The target was a DUF2147 domain-containing protein from Alphaproteobacteria: MKIFYILIIFFLNISNSYSKSYELEWTGDMEFTKSITYQDKSIFKIVHPKGYWKDSDGNFGNFSCLGWVKNIKDKEILEVNCEALDNENDKFWVILNRNSEIGAGVGVSTYIDATGKYKKLINKKCKYAINYFQTGFFYKQVC

The starting binder was this 78-residue miniprotein: DDDDEDDEEAKEFDDFDDDDDNSVEWLEVFLEFFAQNKQAAEEMAALSGDDDGAAAVRRLTRMIRRITRALERKRRRR

Modelled complex:
């Protein structure tokens, strides 16, 4: 019961959770343009995830990514490079890496560049969780 | 000593580098994230009967189990 209160409050009050750690939520869609299917049914895809984000400091905006995904047996391996734009025209760039089962998993986000208030995040490595429903996804990051 | 978790469950969880100060914290956040997503998937599957919802429930249940085992081992060593 206390775990549900923490989860609900945490999830619903992201804009009010300013004092603990930097957290980021993305919601988006995993678009792809090209795929190759091998004889063993593994797949290589070029992907263009995009969507919207908000963070624990009250910032929000959109993001767009370019990268690749490999599906081999029941594993998903990916690297995508993302550009995020905030409500004040500041930007940050991250690389996402994940090696997990297909459909849900945990990965690493690495901040590689930023402007304005996000410069303090450059070179930071954070953890993220992701869950897919069809091509849509929900993403939670903690730094 | 800062304990690296040596159990096979933590090692199977996507080969994350464990930081004792951070690993419990982010594992707890992600446990809650996956639990909320599982609740939503269960409600969707009940309403629609769609196979996608049932598959999501199974997948999220596995993820929750892996995280719970990793947390139990880290807490036991503390």
């Amino acid at each position: 019961m206390k775990i549900f209160y923490i989860l609900i409050i945490f999830f619903l009050n992201i804009s009010n959770s300013y004092s603990k750690s930097y957290e980021l939520e993305w919601t988006g869609d995993m678009e792809f343009t090209k795929s190759i299917t091998y004889q063993d049914k593994s797949i290589f895809k070029i992907v263009h995830p995009k969507g919207y984000w908000k963070d624990s400091d009250g910032n929000f905006g959109n993001f767009s990514c370019l990268g690749w995904v490999k599906n081999i047996k029941d594993k998903e391996i990916l690297e995508v490079n993302c550009e995020a734009l905030d409500n004040e025209n500041d930007k940050f760039w991250v690389i996402l890496n994940r090696n997990s089962e297909i459909g849900a998993g945990v990965g690493v986000s690495t901040y590689i560049d930023a402007t304005g208030k996000y410069k303090k995040l450059i070179n930071k490595k954070c953890k993220y969780a992701i869950n897919y429903f069809q091509t849509g996804f929900f993403y939670k990051q903690v730094c | 000593d800062d304990d690296d978790e040596d159990d096979e469950e933590a090692k199977e969880f996507d080969d994350f580098d464990d930081d004792d100060d951070n690993s419990v914290e982010w594992l707890e956040v992600f446990l809650e994230f996956f639990a909320q997503n599982k609740q939503a998937a269960e409600e969707m599957a009940a309403l629609s009967g769609d196979d996608d919802g049932a598959a999501a429930v199974r997948r999220l249940t596995r993820m929750i189990r892996r995280i719970t085992r990793a947390l139990e081992r880290k807490r036991r060593r503390r």

The site lay mostly on strands. The binder's second helix covered target K127 to N131 and F138 to V142, while its third reached target E101 to A104, F133 and Q134. All structures and effects here came from computer predictions of the interface, not from measurement.

Round one tried E32H and L60F. E32 had no regular partner, and L60 rested on target N131. The binder was predicted to be looser than the starting design, our first incumbent. F60 added target A104, but binder R59 lost it, so the ring may have crowded its neighbour.

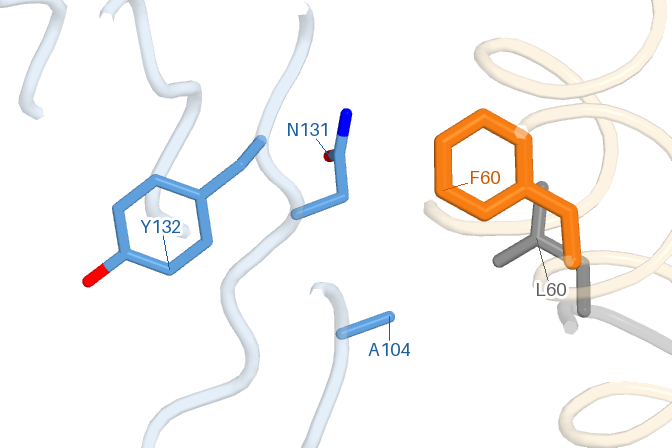
L60F near target A104, N131 and Y132, with the old side chain gray, the new one orange and target residues blue. These views use one predicted model apiece and draw its polar contacts as dashes; the description keeps to bonds found in a majority of the models.

Round two made M44L and D52S. Both original residues touched target F133, and D52 hydrogen-bonded to target Q134. The modelled complex was about equally stable. L44 kept its contact and S52 let go, perhaps offset by a new salt bridge from binder D18 to target K127.

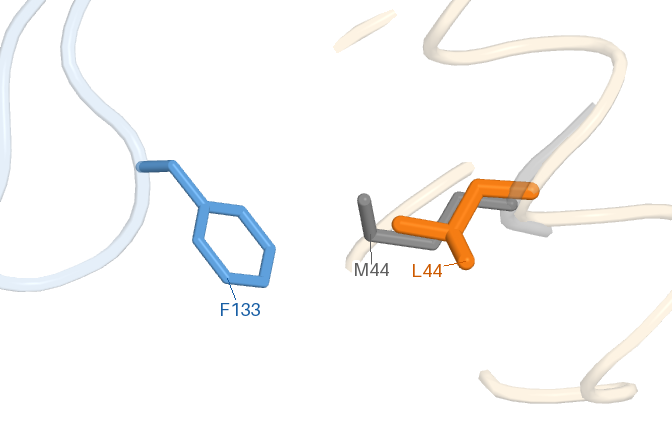
M44L beside target F133.

Next came D14Q, at a position without steady contacts, and F33R, whose ring had lain across target A129 to N131 and F138 to K140. The prediction was a loss in affinity. R33 formed a salt bridge with target E25 but gave up most of that packing and brought positive charge beside target K140, both plausible costs.

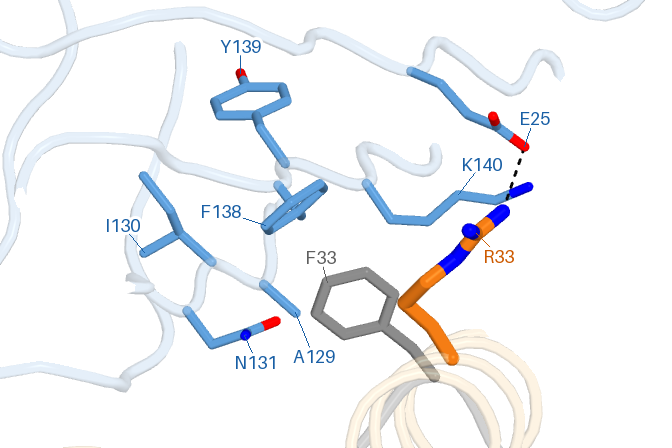
F33R with target E25, A129 and K140.

Round four paired G53A with R59I. G53 grazed target F133, while R59 lay against target G103 and A104 and hydrogen-bonded to the target backbone. Predicted affinity improved, and both substitutions stayed. I59 kept the packing without the hydrogen bonds. A nonpolar side chain may have suited that spot, and alanine may have steadied the helix.

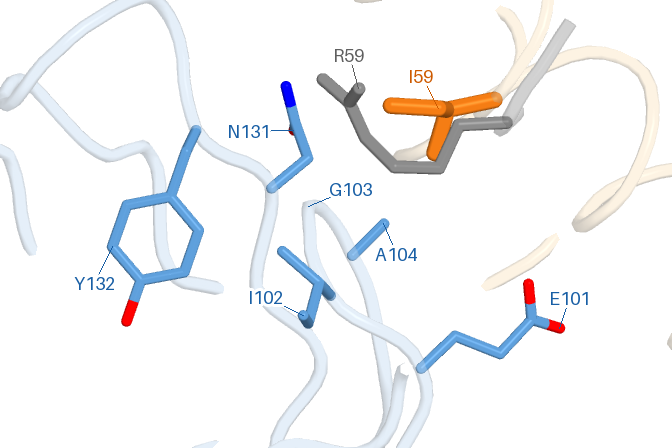
R59I near target G103, A104 and Y132.

In round five, N22S and Q39R changed residues with no lasting hold on the target. The binder was expected to be tighter, and became the incumbent. Neither new residue made steady contact, so any effect was probably indirect: binder F13 moved onto target V106, and binder F16 gained target V108 and K127.

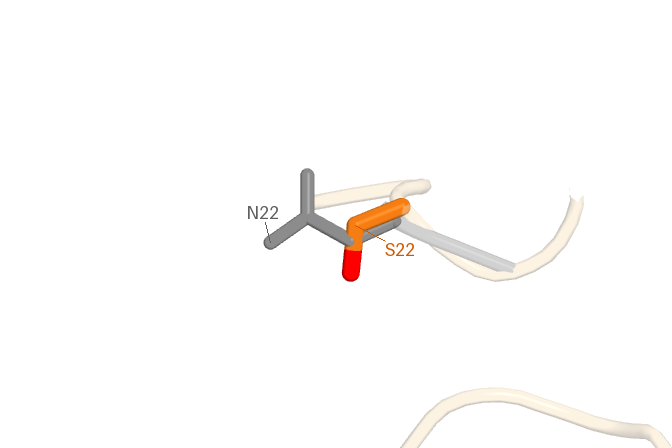
N22S, with no target residue close enough to draw.

Round six combined F13M, F34M and N37Y. F13 had touched target V106, F34 had covered target A129 to N131, and N37 had hydrogen-bonded to target N131. The computed complex was far less stable. M13 lost contact, M34 kept only target N131, and Y37 moved to target F138. The losses in packing and hydrogen bonding probably added up.

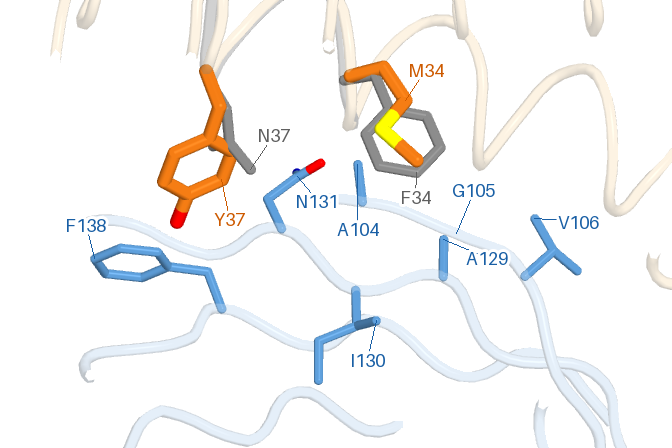
F34M and N37Y with target A129, N131 and F138.

Then came D14T and A53G. D14's backbone had hydrogen-bonded to target K127, and A53 brushed target F133. Predicted affinity fell below the incumbent's. T14 lost that bond, and binder F16 slipped off target V108 and K127. Restoring glycine may also have loosened the helix.

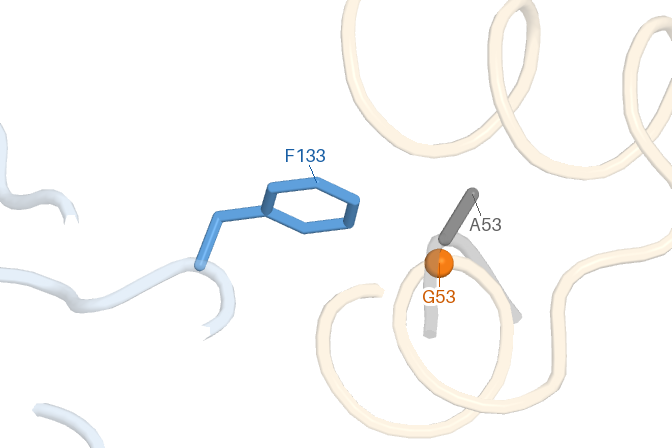
A53G beside target F133.

Round eight brought E8A, F33L and F34Y. E8 had no steady partner, F33 covered target A129 and F138 to K140, and F34 covered target A129 to N131. Modelled affinity worsened. Y34 gained hydrogen bonds to the target backbone, but L33 missed target F138 and Y139, suggesting that leucine was too small there.

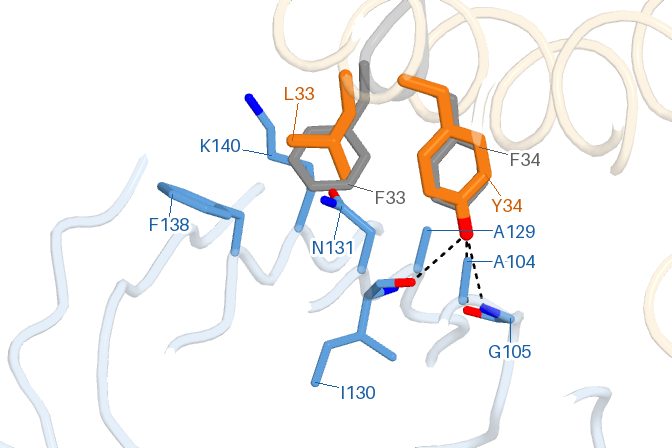
F33L and F34Y with target G105, I130 and F138.

Round nine tested F16V and W26Y. F16 had touched target V108 and K125 to K127, and W26 target K127 and V142. Predicted binding was on par with the incumbent's, which stood. Y26 kept both partners and V16 shifted to target V106, so neither original side chain seemed essential.

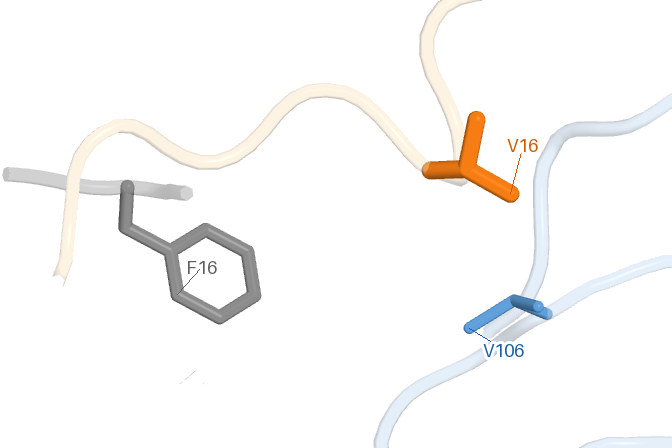
F16V near target V106, with the old binder laid onto the new pose.

Round ten made E12K and F34I. E12 had met target S100, V106 and K127, and F34 target A129 to N131. The predicted complex was less stable. K12 lost those contacts and sat near the like-charged target K75, while I34 only skimmed target N131. Repulsion and lost packing could both have contributed.

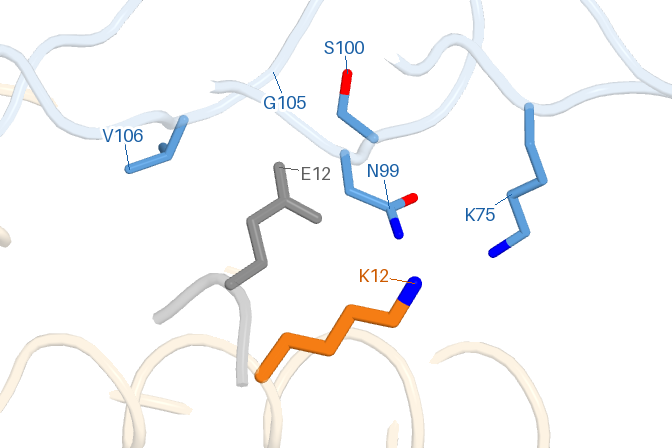
E12K near target K75, S100 and V106.

Next were D18V, W26Q and M63E. D18 had no steady contact, W26 lay on target K127 and V142, and M63 on target A104 and G105. The prediction was a gain in affinity, and all three were carried forward. V18 settled onto target V106 to V108 and K127, Q26 kept its packing and added a hydrogen bond to target V142's backbone, and E63 retained target A104. Binder D21 also formed a salt bridge with target K127. The extra packing and polar bonds probably helped, though no substitution could take sole credit.

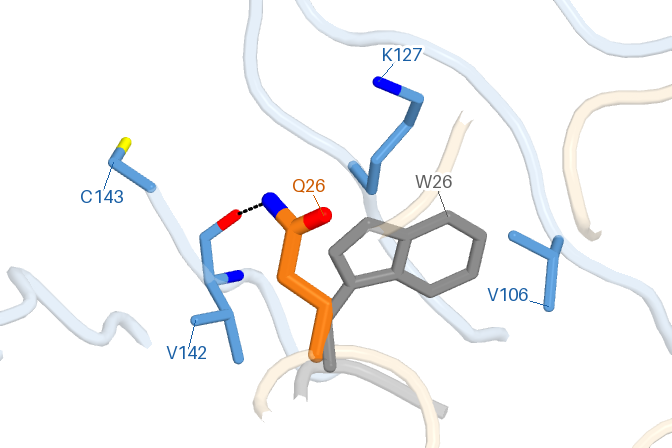
W26Q with target K127, V142 and C143.

Round twelve tried F16W, E25L and F33Y. F16 had touched target V108, binder E25 had hydrogen-bonded to target S21, and F33 spanned target A129, I130 and F138 to K140. Predicted affinity was maintained, leaving the incumbent in place. W16 kept its partner and L25 lost its bond. Y33 held target F138 to K140 and hydrogen-bonded to the backbone there, so another aromatic ring seemed acceptable.

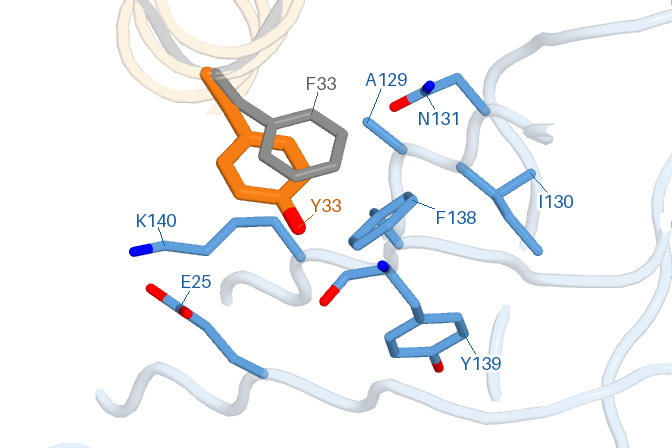
F33Y with target F138, Y139 and K140.

Round thirteen introduced D19V, A56L and K74A. D19 had grazed target V106, A56 had grazed target F133, and K74 had no regular partner. The binder was expected to be about as tight as the incumbent. V19 pressed against target V106 and L56 against target N131 and F133, but binder D21 and Q26 lost packing with target K127, perhaps cancelling the gains.

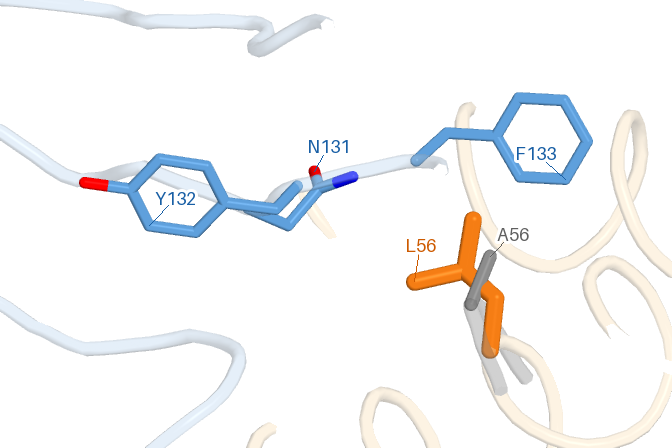
A56L near target N131 and F133, with the old binder laid onto the new pose.

Then came F33E and E63Y. F33 still lay over target A129, I130 and F138 to K140, and E63 touched target A104. The modelled complex was less stable. The pose shifted, and although Y63 gained target E101 and G105, E33 kept only target K140. A charge complementary to that lysine apparently could not replace the ring.

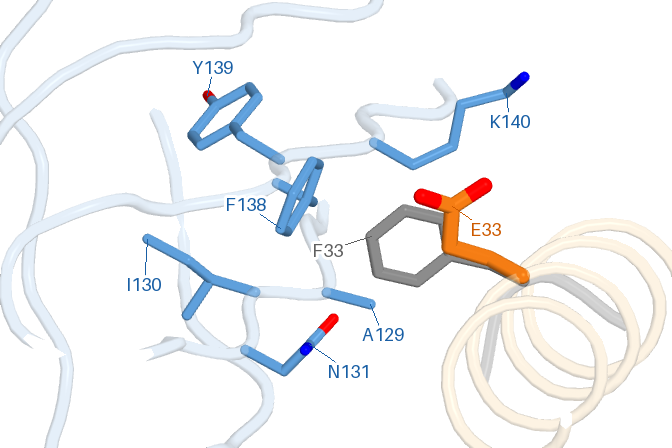
F33E with target A129, F138 and K140.

Round fifteen combined I59K, L60Y and E63R. I59 had rested on target G103 and A104, L60 on target N131, and E63 on target A104. The prediction was a large loss in affinity. K59 and Y60 made new hydrogen bonds and R63 moved to target G105, but I59's packing vanished and binder D52 left target F133 and Q134. Longer or bulkier side chains may have unseated this helix.

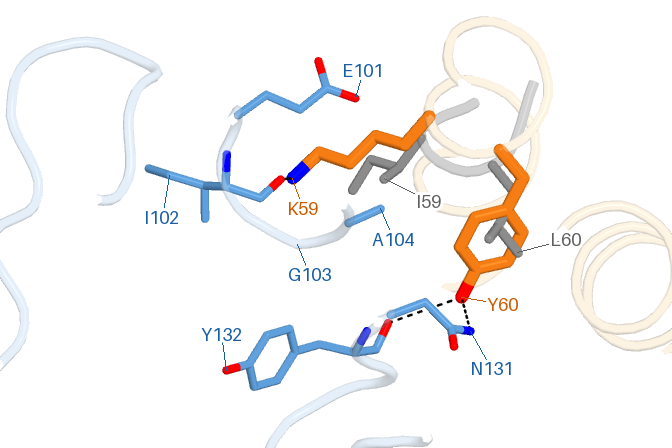
I59K and L60Y with target I102, A104 and N131.

Round sixteen tested M44L, A55R and A56L. M44 had contacted target F133, A56 only just reached it, and A55 had no steady partner. Predicted affinity held level. L44 kept its contact, R55 brushed target I102, and L56 reached target N131 and F133. Binder N37 lost packing against target N131, so the extra bulk may merely have traded contacts.

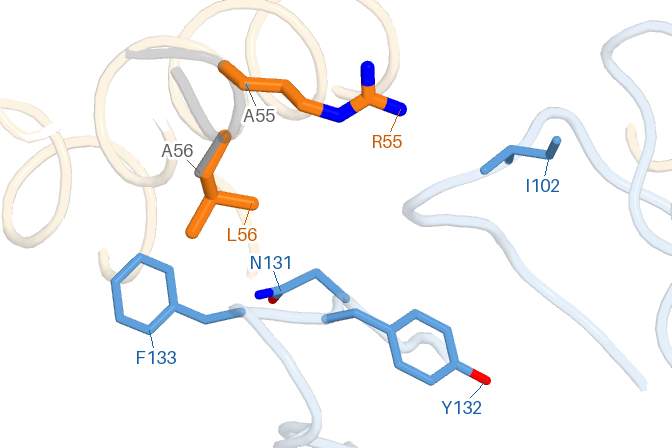
A55R and A56L near target I102, N131 and F133.

The best design was therefore the incumbent from round eleven, carrying D18V, N22S, W26Q, Q39R, G53A, R59I and M63E. Its interface was confidently modelled, and it was predicted to bind far better than the start: DDDDEDDEEAKEFDDFDVDDDSSVEQLEVFLEFFAQNKRAAEEMAALSGDDDAAAAVRILTREIRRITRALERKRRRR

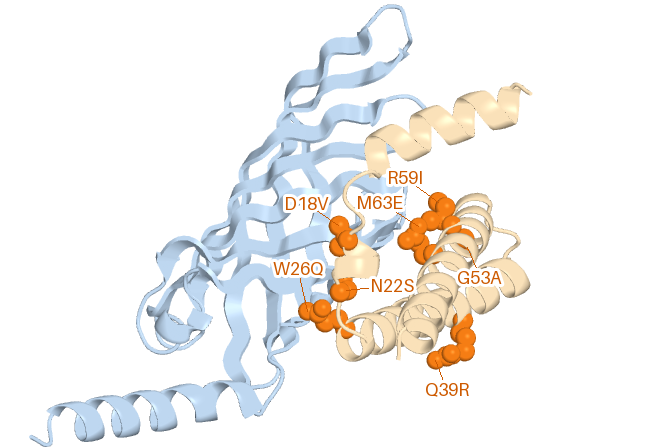
The final complex, with the target pale blue, the binder pale orange and the side chains that differ from the start as orange spheres.

So what did this target want? With the caveat that substitutions always came in groups, the predictions favored an aromatic ring at binder position 33, over target F138 to K140, and phenylalanine at 34, by target A129. Binder V29, F30 and N37, the last hydrogen-bonded to target N131, were never improved upon and completed that surface. Around it, they favored a small hydrophobic residue at 18 against target V106 to V108, a hydrogen-bonding glutamine at 26 by target V142, and isoleucine at 59 on target G103 and A104, with leucine at 60 and glutamate at 63. They argued against charged or smaller side chains at 33, large rings at 60, and lysine at 12, near target K75. New hydrogen bonds and salt bridges did not rescue designs that had surrendered their central packing.